# Shaping an antibody Fv against a bacterial Kazal-like domain-containing protein

Target, a bacterial Kazal-like domain-containing protein: MKLAFLFMLISLFTLKGCAKSEECMGEQKIIPCTRKYKPVCGCDEITYSNACVAESAGVLKWSDGACKD

Starting Fv, numbered sequentially along each chain: VH: QVQLVQSGSELKKPGASVRISCKASGYTFTDYGMNWVRQAPGQGLEWMGWINVGTGILTYAQAFTGRFVFSLDTSVNTAYLQINSLEAGDTAVYYCAREKIRGLAYIDYWGQGTLVTVSS VL: QSALTQPPSASGSPGQSVTISCTGTSSNIGNGAPVSWYQQHPGSAPKLIIYEDSKRPSGVPDRFSGSKSGNTASLTVSGLQAEDEADYYCSSTADGGDEVFGGGTKLTVL

Co-folded model of the target and the binder:
């Protein structure tokens, strides 16, 4: 019982870790982005100058504001 | 070994035009932006504007929206600044400066500068 | 009339520390935009010494440090050496996307 729960939890962490990197990054795109500063935090944990720049880099998900340190 | 090598100094008369080249090497030219920066003799740095080398999208600072033209030739990894209808006040060193654009933007490498002297 | 305000000069003796300020507004440094610092020796192009407020590029000695609080960024040069004598410029990105420079600070090593 306890050993089975531990294996399940490890499997969930491993699957999410692997899928997370693939789900975060798609193909880079050529997008006519402006230079406006309205930062977003990408799912890759990189702060981008704005959402357009994140999308152009291939980032699939982000939140408003700079990444927290 | 990123390098930005600019064309040589120019001596021009008012009313003429000049084109400054900035040849990039040591990196993928189209992955970066390119800034143009002016420095008049004894003065500070003045941002003229920027071009995204990958998209061709550009912005001029307001003071540079008339006689100044940015362009690219990606087949030879070269950015250009053309200054038309030169005036004595255009006498300055002109720099190209590469901008890293993945993530937060910043200028990381500068060309050696091109002196343009406008004199009667 | 630079968008970012720097003292026009600073000085220190060899081995001392000097701090150069760079003050903007809520439309540039105060909006959280990253601050860069450039060193320029006479007759030479500017060189990046600090990016993203406090990061050093490879090859820049750790005696150069940067910080930012509110509308003000600071460059500290510790352990001053003769080769540190140069002009120093800060930069930031304004809300509208323009890059703005400080007016420059001439650092003299006494």
């Amino acid at each position: 019982m306890k050993l089975a729960f531990l294996f399940m939890l490890i499997s969930l962490f491993t699957l999410k870790g692997c899928a997370k990197s693939e789900e975060c990054m798609g193909e880079q795109k050529i997008i006519p982005c402006t230079r406006k500063y309205k930062p977003v935090c990408g799912c890759d944990e990189i702060t981008y100058s704005n959402a357009c720049v994140a999308e152009s880099a291939g980032v699939l998900k982000w939140s408003d504001g700079a990444c927290k340190d | 070994q990123v390098q930005l090598v600019q064309s040589g100094s120019e001596l021009k008369k008012p009313g003429a035009s000049v084109r400054i080249s900035c040849k990039a090497s040591g990196y993928t030219f189209t992955d970066y932006g390119m800034n143009w920066v002016r420095q008049a003799p004894g003065q500070g740095l003045e941002w003229m504007g920027w071009i995204n080398v990958g998209t061709g999208i550009l912005t001029y600072a307001q003071a540079f929206t008339g006689r100044f033209v940015f362009s690219l030739d990606t087949s030879v990894n070269t950015a250009y600044l053309q200054i038309n209808s030169l005036e004595a006040g255009d006498t300055a060193v002109y720099y190209c400066a590469r901008e890293k654009i993945r993530g937060l933007a910043y200028i990381d490498y500068w060309g050696q500068g091109t002196l343009v002297t406008v004199s009667s | 009339q630079s968008a970012l305000t720097q003292p026009p000069s600073a000085s220190g003796s060899p081995g001392q520390s000097v701090t150069i300020s760079c003050t903007g507004t809520s439309s540039n440094i105060g909006n959280g935009a990253p601050v860069s610092w450039y060193q320029q020796h006479p007759g030479s192009a500017p060189k990046l010494i600090i990016y993203e407020d406090s990061k050093r590029p490879s090859g820049v000695p750790d005696r150069f440090s940067g910080s930012k609080s509110g509308n003000t960024a600071s460059l500290t040069v510790s352990g001053l050496q003769a080769e540190d004598e140069a002009d120093y410029y800060c930069s930031s990105t304004a809300d509208g996307g323009d890059e703005v420079f400080g007016g420059g600070t001439k650092l003299t090593v006494l």

The structures and binding effects described here may be plausible, but all are computed predictions, not measurements.

## CDR-H2 and the edge of CDR-L3

Heavy Ile57, in CDR-H2, rests against target Pro32. What does heavy I57F do?

Prediction: The modelled interface improves, and this variant becomes the incumbent, the best design so far and the base for further mutations. Heavy Phe57 touches target Pro32, Cys33 and Thr34, probably because a broad ring covers more of this loop than isoleucine can.

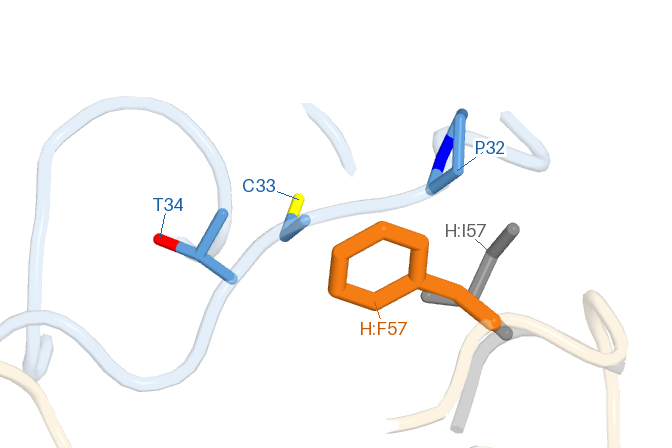
Heavy I57F beside target Pro32, Cys33 and Thr34, with the old side chain gray, the new one orange and target residues blue. Each close-up shows one of several predicted models, with close polar atoms joined by dashes; the text goes by what most predictions agree on, which may be fewer bonds.

Light Asp98, in CDR-L3, only grazes target Arg35. How does light D98L fare?

Prediction: It ranks worse than the incumbent and is dropped. Leucine makes equally little contact, and light Asp95 loses its backbone hydrogen bond with target Tyr37. The aspartate may support the loop's shape or offer useful negative charge near the arginine.

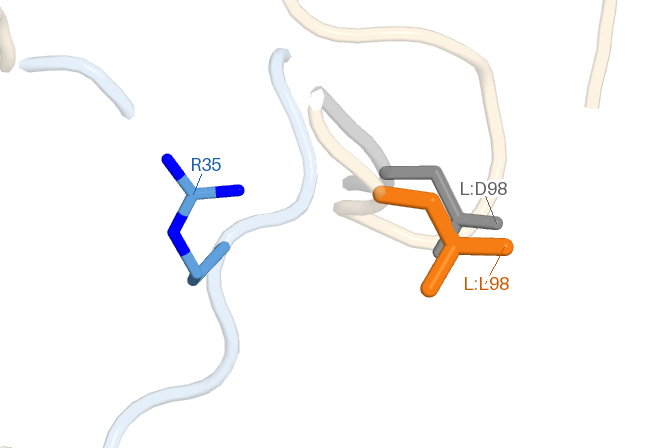
Light D98L near target Arg35.

## CDR-H3 and the surrounding loops

Heavy Leu104, in CDR-H3, lies against target Thr47, while light Asp95 bonds backbone to backbone with target Tyr37. What follows from heavy L104R with light D95W?

Prediction: The pair is predicted to be very harmful and is discarded. Both new side chains touch target Tyr37, and the light backbone bond survives. Heavy Arg104 also meets target Thr47 and bonds to its backbone, but heavy Gly103 loses one hydrogen bond to target Ser49. Two large residues may crowd the tyrosine, though neither can be blamed separately.

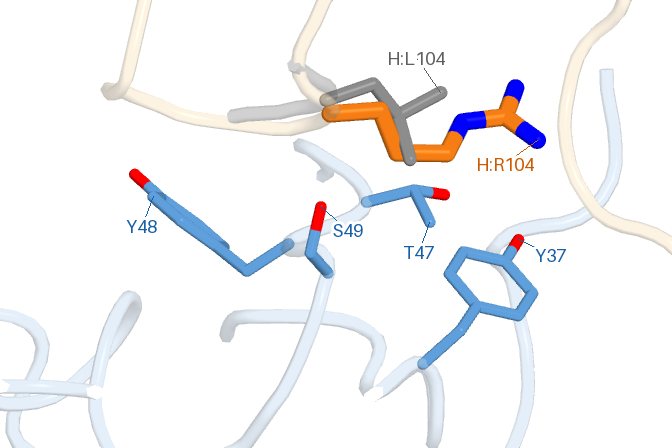
Heavy L104R among target Tyr37, Thr47, Tyr48 and Ser49.

Heavy Phe57 covers target Pro32 to Thr34, and the backbone of heavy Gly103 makes two hydrogen bonds with target Ser49. What if heavy F57I is combined with heavy G103Q?

Prediction: The variant ranks about level, so the incumbent stays. Heavy Ile57 again reaches only target Pro32, while heavy Gln103 keeps both bonds and adds packing against target Ile46 and Tyr48. Since isoleucine alone ranks below phenylalanine, the glutamine plausibly makes up the difference.

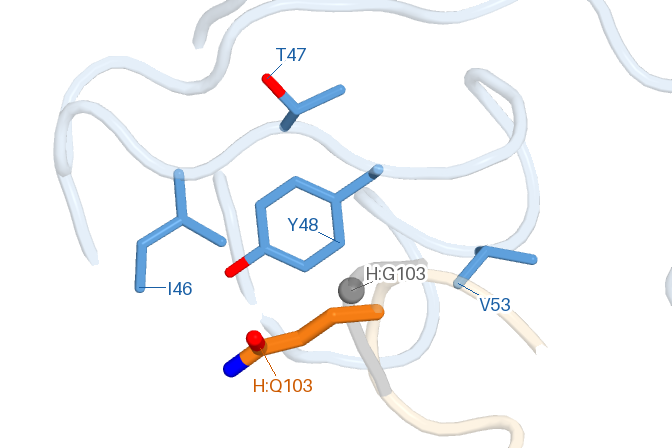
Heavy G103Q with target Ile46, Thr47, Tyr48 and Val53.

Heavy Gly54, in CDR-H2, hardly reaches target Ile30, and light Gly96, in CDR-L3, just brushes target Lys36. What comes of heavy G54N with light G96Y?

Prediction: This is a poorer predicted binder and is not kept. Neither side chain gains real contact, and the bond between light Asp95 and target Tyr37 disappears. Glycine permits unusual backbone shapes, so either replacement might disturb its loop.

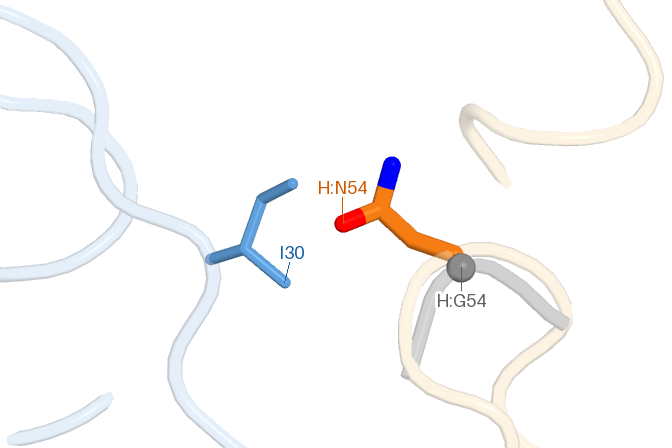
Heavy G54N near target Ile30.

Heavy Gly103 bonds to target Ser49, and light Ala33, in CDR-L1, sits against target Tyr37. How do heavy G103F and light A33I fare together?

Prediction: The modelled interface deteriorates sharply, and the incumbent stands. Heavy Phe103 meets target Ile46 and Tyr48 but keeps only one bond to Ser49, while light Ile33 still touches target Tyr37. Heavy Leu104 gains contact with target Ser49, as does light Thr93 with target Arg35, but heavy Phe57 leaves target Thr34. These scattered changes suggest that added bulk shifts the whole fit.

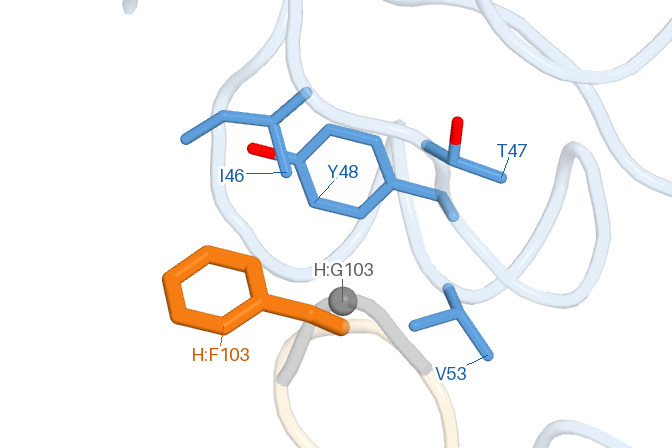
Heavy G103F with target Ile46, Thr47, Tyr48 and Val53.

Heavy Gly54 skims target Ile30, and light Asp95 holds target Tyr37 through its backbone. What is the effect of heavy G54L with light D95Y?

Prediction: The variant is predicted to bind more weakly and is set aside. The leucine remains marginal and the backbone bond persists, so the contacts do not explain the decline.

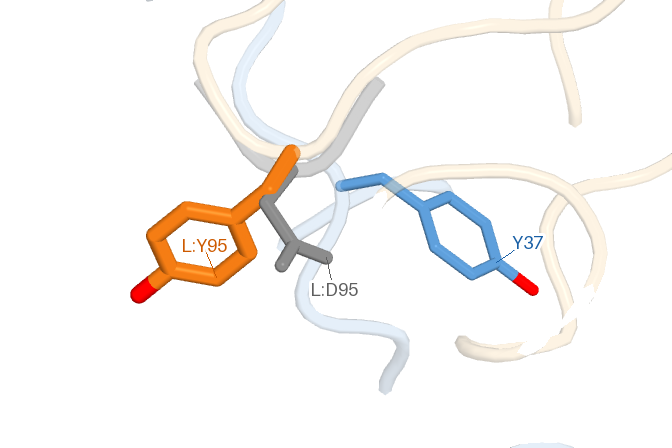
Light D95Y beside target Tyr37.

Heavy Arg102, in CDR-H3, has only glancing contact with target Gln28. What does heavy R102L change?

Prediction: It is predicted to be harmless, but brings no gain and is not adopted. Heavy Leu102 settles against target Ala57, a hydrophobic contact perhaps too small to matter.

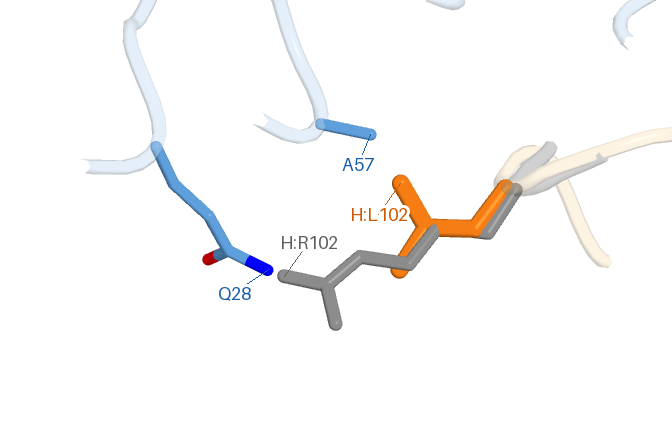
Heavy R102L with target Gln28 and Ala57.

## The target's Arg35 loop and nearby strand

The backbone of light Gly97, in CDR-L3, hydrogen-bonds to target Arg35. What happens with light G97V?

Prediction: The variant ranks far worse, so glycine stays. Valine touches target Thr34, but the bond to target Arg35 is gone. Heavy Thr55 and Phe57 lose contact with target Pro32 and Thr34 respectively, and heavy Gly103 loses a bond to target Ser49. A branched side chain here probably cannot fit without displacing the target.

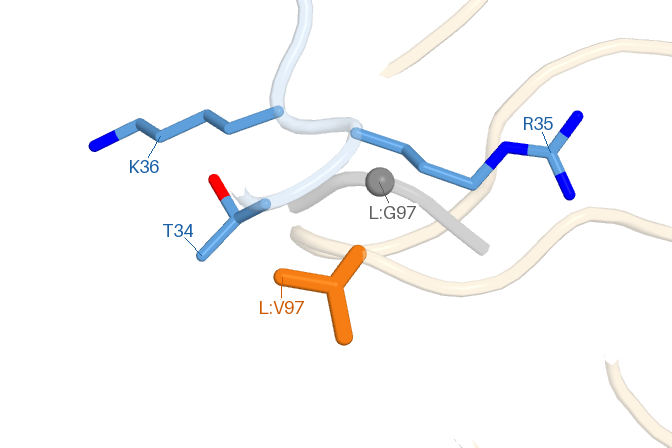
Light G97V beside target Thr34, Arg35 and Lys36.

Heavy Thr55, in CDR-H2, nestles against target Ile30 and Pro32. How does heavy T55R compare?

Prediction: It gives a much poorer predicted binder and is dropped. Arginine still touches target Ile30 and hydrogen-bonds to target Ser56 and the backbone of target Lys29. However, it gives up target Pro32, and heavy Phe57 loses target Thr34. The new bonds seem a poor exchange for compact packing, perhaps because exposed polar groups are already well served by water.

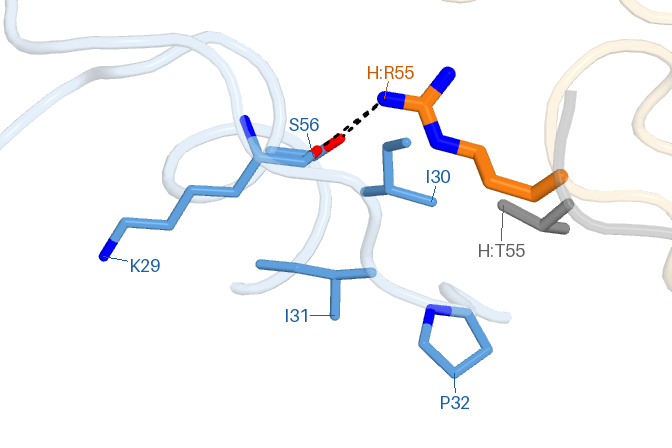
Heavy T55R with target Lys29, Ile30, Ile31, Pro32 and Ser56.

Heavy Gly103 meets target Ser49 through backbone alone. What does heavy G103F do by itself?

Prediction: The ranking is essentially unchanged, and the incumbent remains. The ring lies against target Ile46 and Tyr48 with both Ser49 bonds intact, though light Asp95 loses its bond to target Tyr37, possibly offsetting the gain. The earlier steep decline with light A33I therefore seems to arise from that mutation or from the combination.

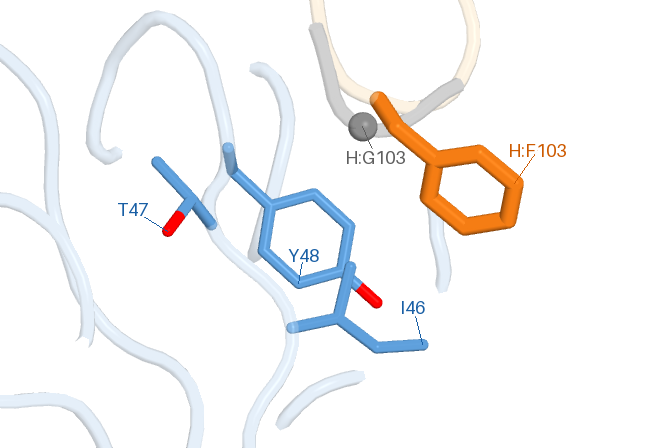
Heavy G103F beside target Ile46, Thr47 and Tyr48.

Heavy Phe57 spans target Pro32 to Thr34, and heavy Glu99, in CDR-H3, forms a salt bridge with target Arg35. What results from heavy F57R with heavy E99R?

Prediction: The variant is predicted to bind far more weakly and is rejected. It cannot be placed reliably on the target, so its contacts are unknown. Charge repulsion at target Arg35 and loss of the aromatic packing are both likely causes, but their shares cannot be separated.

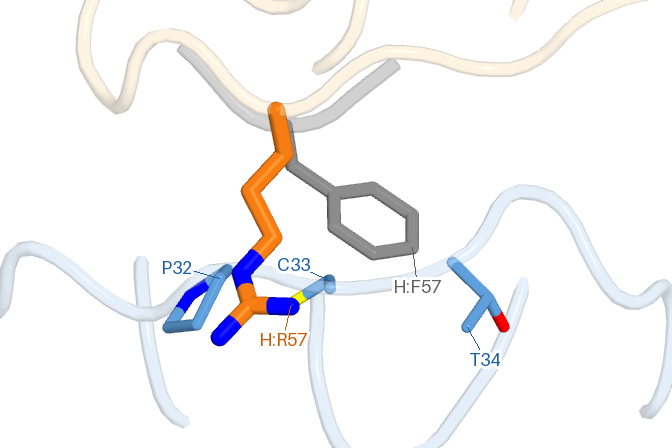
Heavy F57R laid onto the incumbent's pose, with target Pro32, Cys33 and Thr34.

Light Asp95 shares a backbone hydrogen bond with target Tyr37. What does removing its charge with light D95N do?

Prediction: The mutation is predicted to be harmless, with no advantage to carry forward. Asparagine is similar in shape and keeps the bond, suggesting that the charge matters little here.

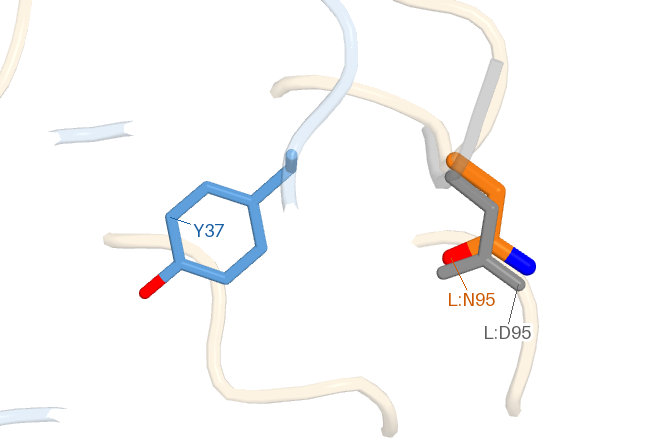
Light D95N beside target Tyr37.

Light Ala94, in CDR-L3, scarcely meets target Tyr37. How does light A94Y fare?

Prediction: It ranks about the same, leaving the incumbent in place. The new ring makes no more contact than alanine, so it probably points away from the interface.

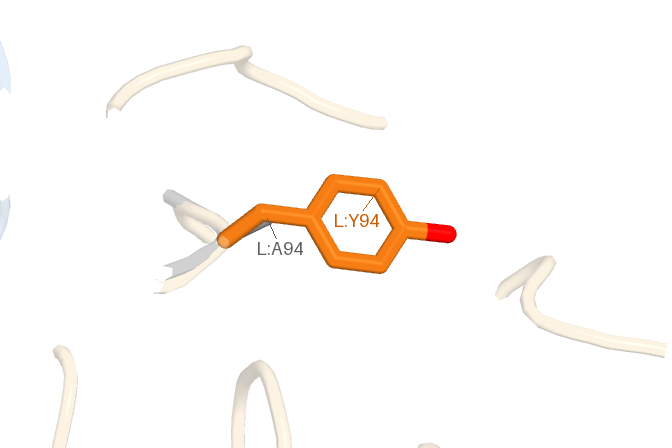
Light A94Y, with no target residue close enough to be drawn.

Heavy Glu99 pairs its charge with target Arg35. What is the effect of heavy E99T?

Prediction: The modelled interface deteriorates, and glutamate is retained. Threonine hardly reaches target Arg35, which gains a hydrogen bond with heavy Asn35 but loses the one with light Gly97. Light Asp95 also lets go of target Tyr37. The salt bridge appears both to attract the arginine and to position it.

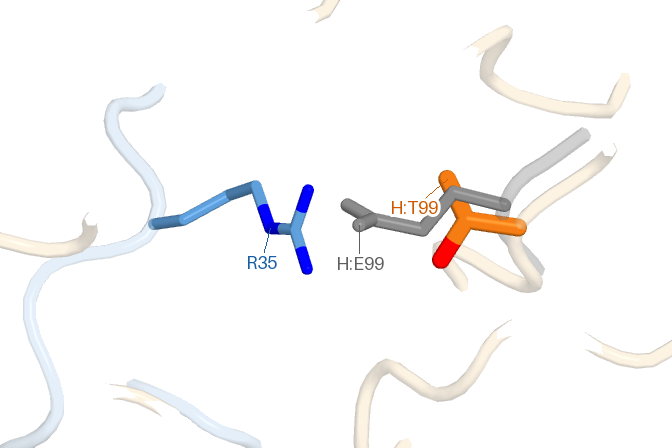
Heavy E99T near target Arg35.

Target Arg35 is salt-bridged to heavy Glu99 and only brushed by light Asp98. What follows from heavy E99L with light D98W?

Prediction: The pair is predicted to be harmful and is not kept. Leucine leans against target Arg35, while tryptophan finds no lasting contact. The arginine again trades light Gly97 for heavy Asn35, light Asp95 loses its bond to target Tyr37, and heavy Thr55 leaves target Pro32. The resemblance to heavy E99T suggests that packing cannot replace the charge, although losing light Asp98 may also contribute.

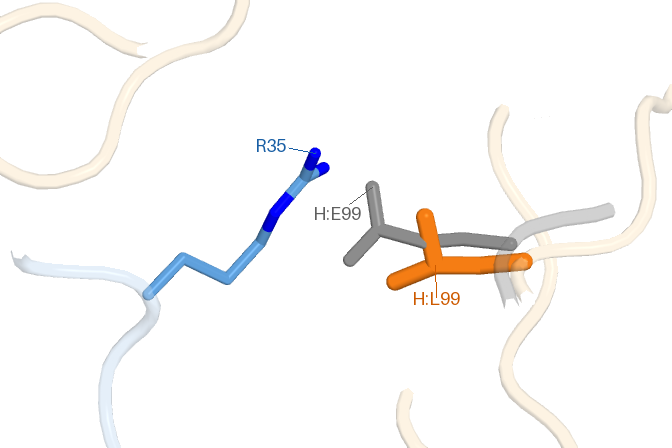
Heavy E99L beside target Arg35.

## CDR-L1 and the CDR3 loops

In CDR-L1, light Asn28 has no consistent target contact, and light Ala33 touches target Tyr37. What do light N28D and light A33G do together?

Prediction: The modelled interface holds about level, and neither mutation is adopted. Light Asp28 stays out of contact, light Gly33 only grazes target Tyr37, and light Gly32 loses its backbone bond to that tyrosine. Heavy Leu104 now touches the tyrosine, which may compensate.

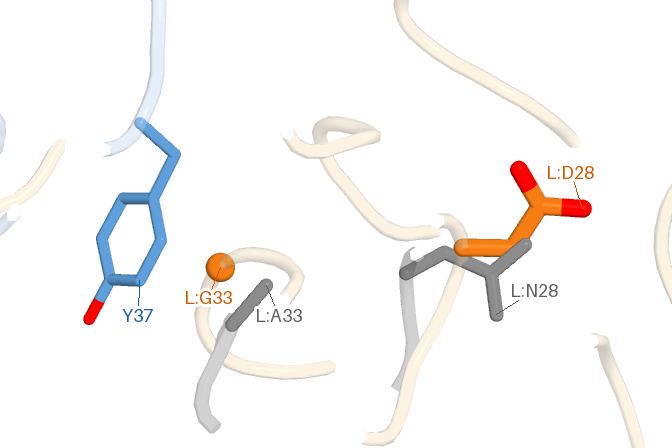
Light A33G and light N28D, with target Tyr37.

Heavy Gly103 bonds twice to target Ser49, and light Gly96 lies at the fringe of target Lys36. What comes of heavy G103N with light G96E?

Prediction: The variant is predicted to bind more tightly and becomes the incumbent. Heavy Asn103 keeps both backbone bonds and adds contact with target Ile46 and Tyr48, much as glutamine does. Light Glu96 still hardly touches target Lys36, though their opposite charges could attract at a distance. Either mutation or both may be responsible, since neither is tried alone.

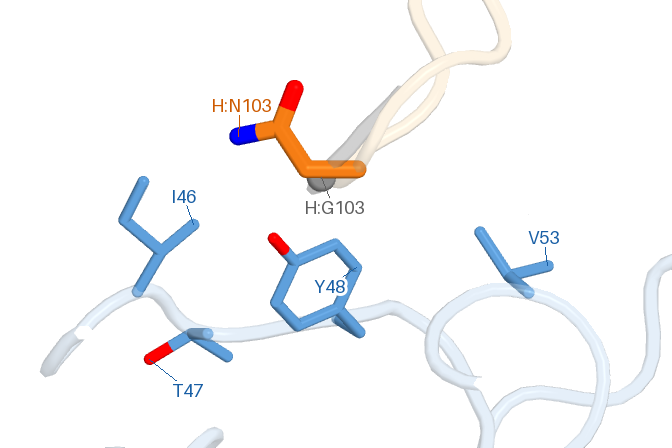
Heavy G103N with target Ile46, Thr47, Tyr48 and Val53.

## The whole interface

The best design overall carries heavy I57F, heavy G103N and light G96E. It ranks better than the starting Fv, and its interface is predicted with moderate confidence.

Final design: VH: QVQLVQSGSELKKPGASVRISCKASGYTFTDYGMNWVRQAPGQGLEWMGWINVGTGFLTYAQAFTGRFVFSLDTSVNTAYLQINSLEAGDTAVYYCAREKIRNLAYIDYWGQGTLVTVSS VL: QSALTQPPSASGSPGQSVTISCTGTSSNIGNGAPVSWYQQHPGSAPKLIIYEDSKRPSGVPDRFSGSKSGNTASLTVSGLQAEDEADYYCSSTADEGDEVFGGGTKLTVL

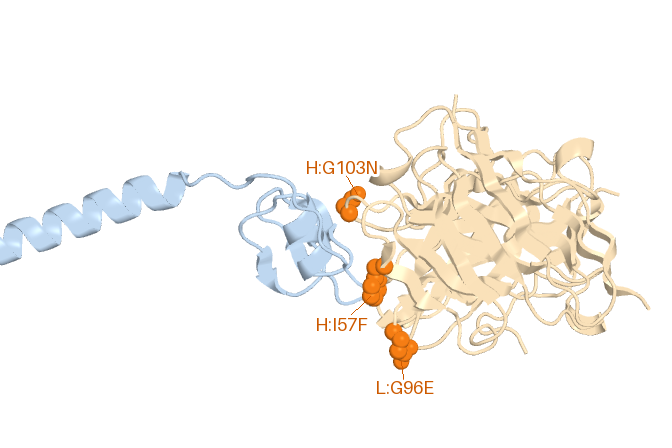
The final complex, with the target pale blue, the binder pale orange and side chains that differ from the start as orange spheres.

The predictions favor a binder that surrounds target Arg35 with acidic and aromatic groups. Heavy Glu99 and light Glu99 supply salt bridges, heavy Trp47 and Trp50 supply packing, and light Gly97 adds a backbone bond where there seems to be little room for a side chain. Nearby, aspartate is preferred to leucine at light 98. Target Tyr37 is held by the compact run from light Asn31 to Pro34 and by the backbone of light 95, where aspartate and asparagine serve about equally.

Along target Pro32 to Thr34, the models prefer an aromatic ring at heavy 57 beside a small threonine at heavy 55. Along target Ile46 to Ser49, they favor leucine at heavy 104 and a residue at heavy 103 that adds packing while keeping both backbone bonds. An amide side chain looks most promising there, although the evidence comes from paired mutations.

The predictions argue against removing or reversing the charge of heavy Glu99, putting valine at light 97, or putting arginine at heavy 55. Larger residues at heavy 54, heavy 104, light 33 and light 95 are also suspect, though they fare badly only in pairs. New contacts appear worthwhile mainly when the existing packing and hydrogen bonds survive them.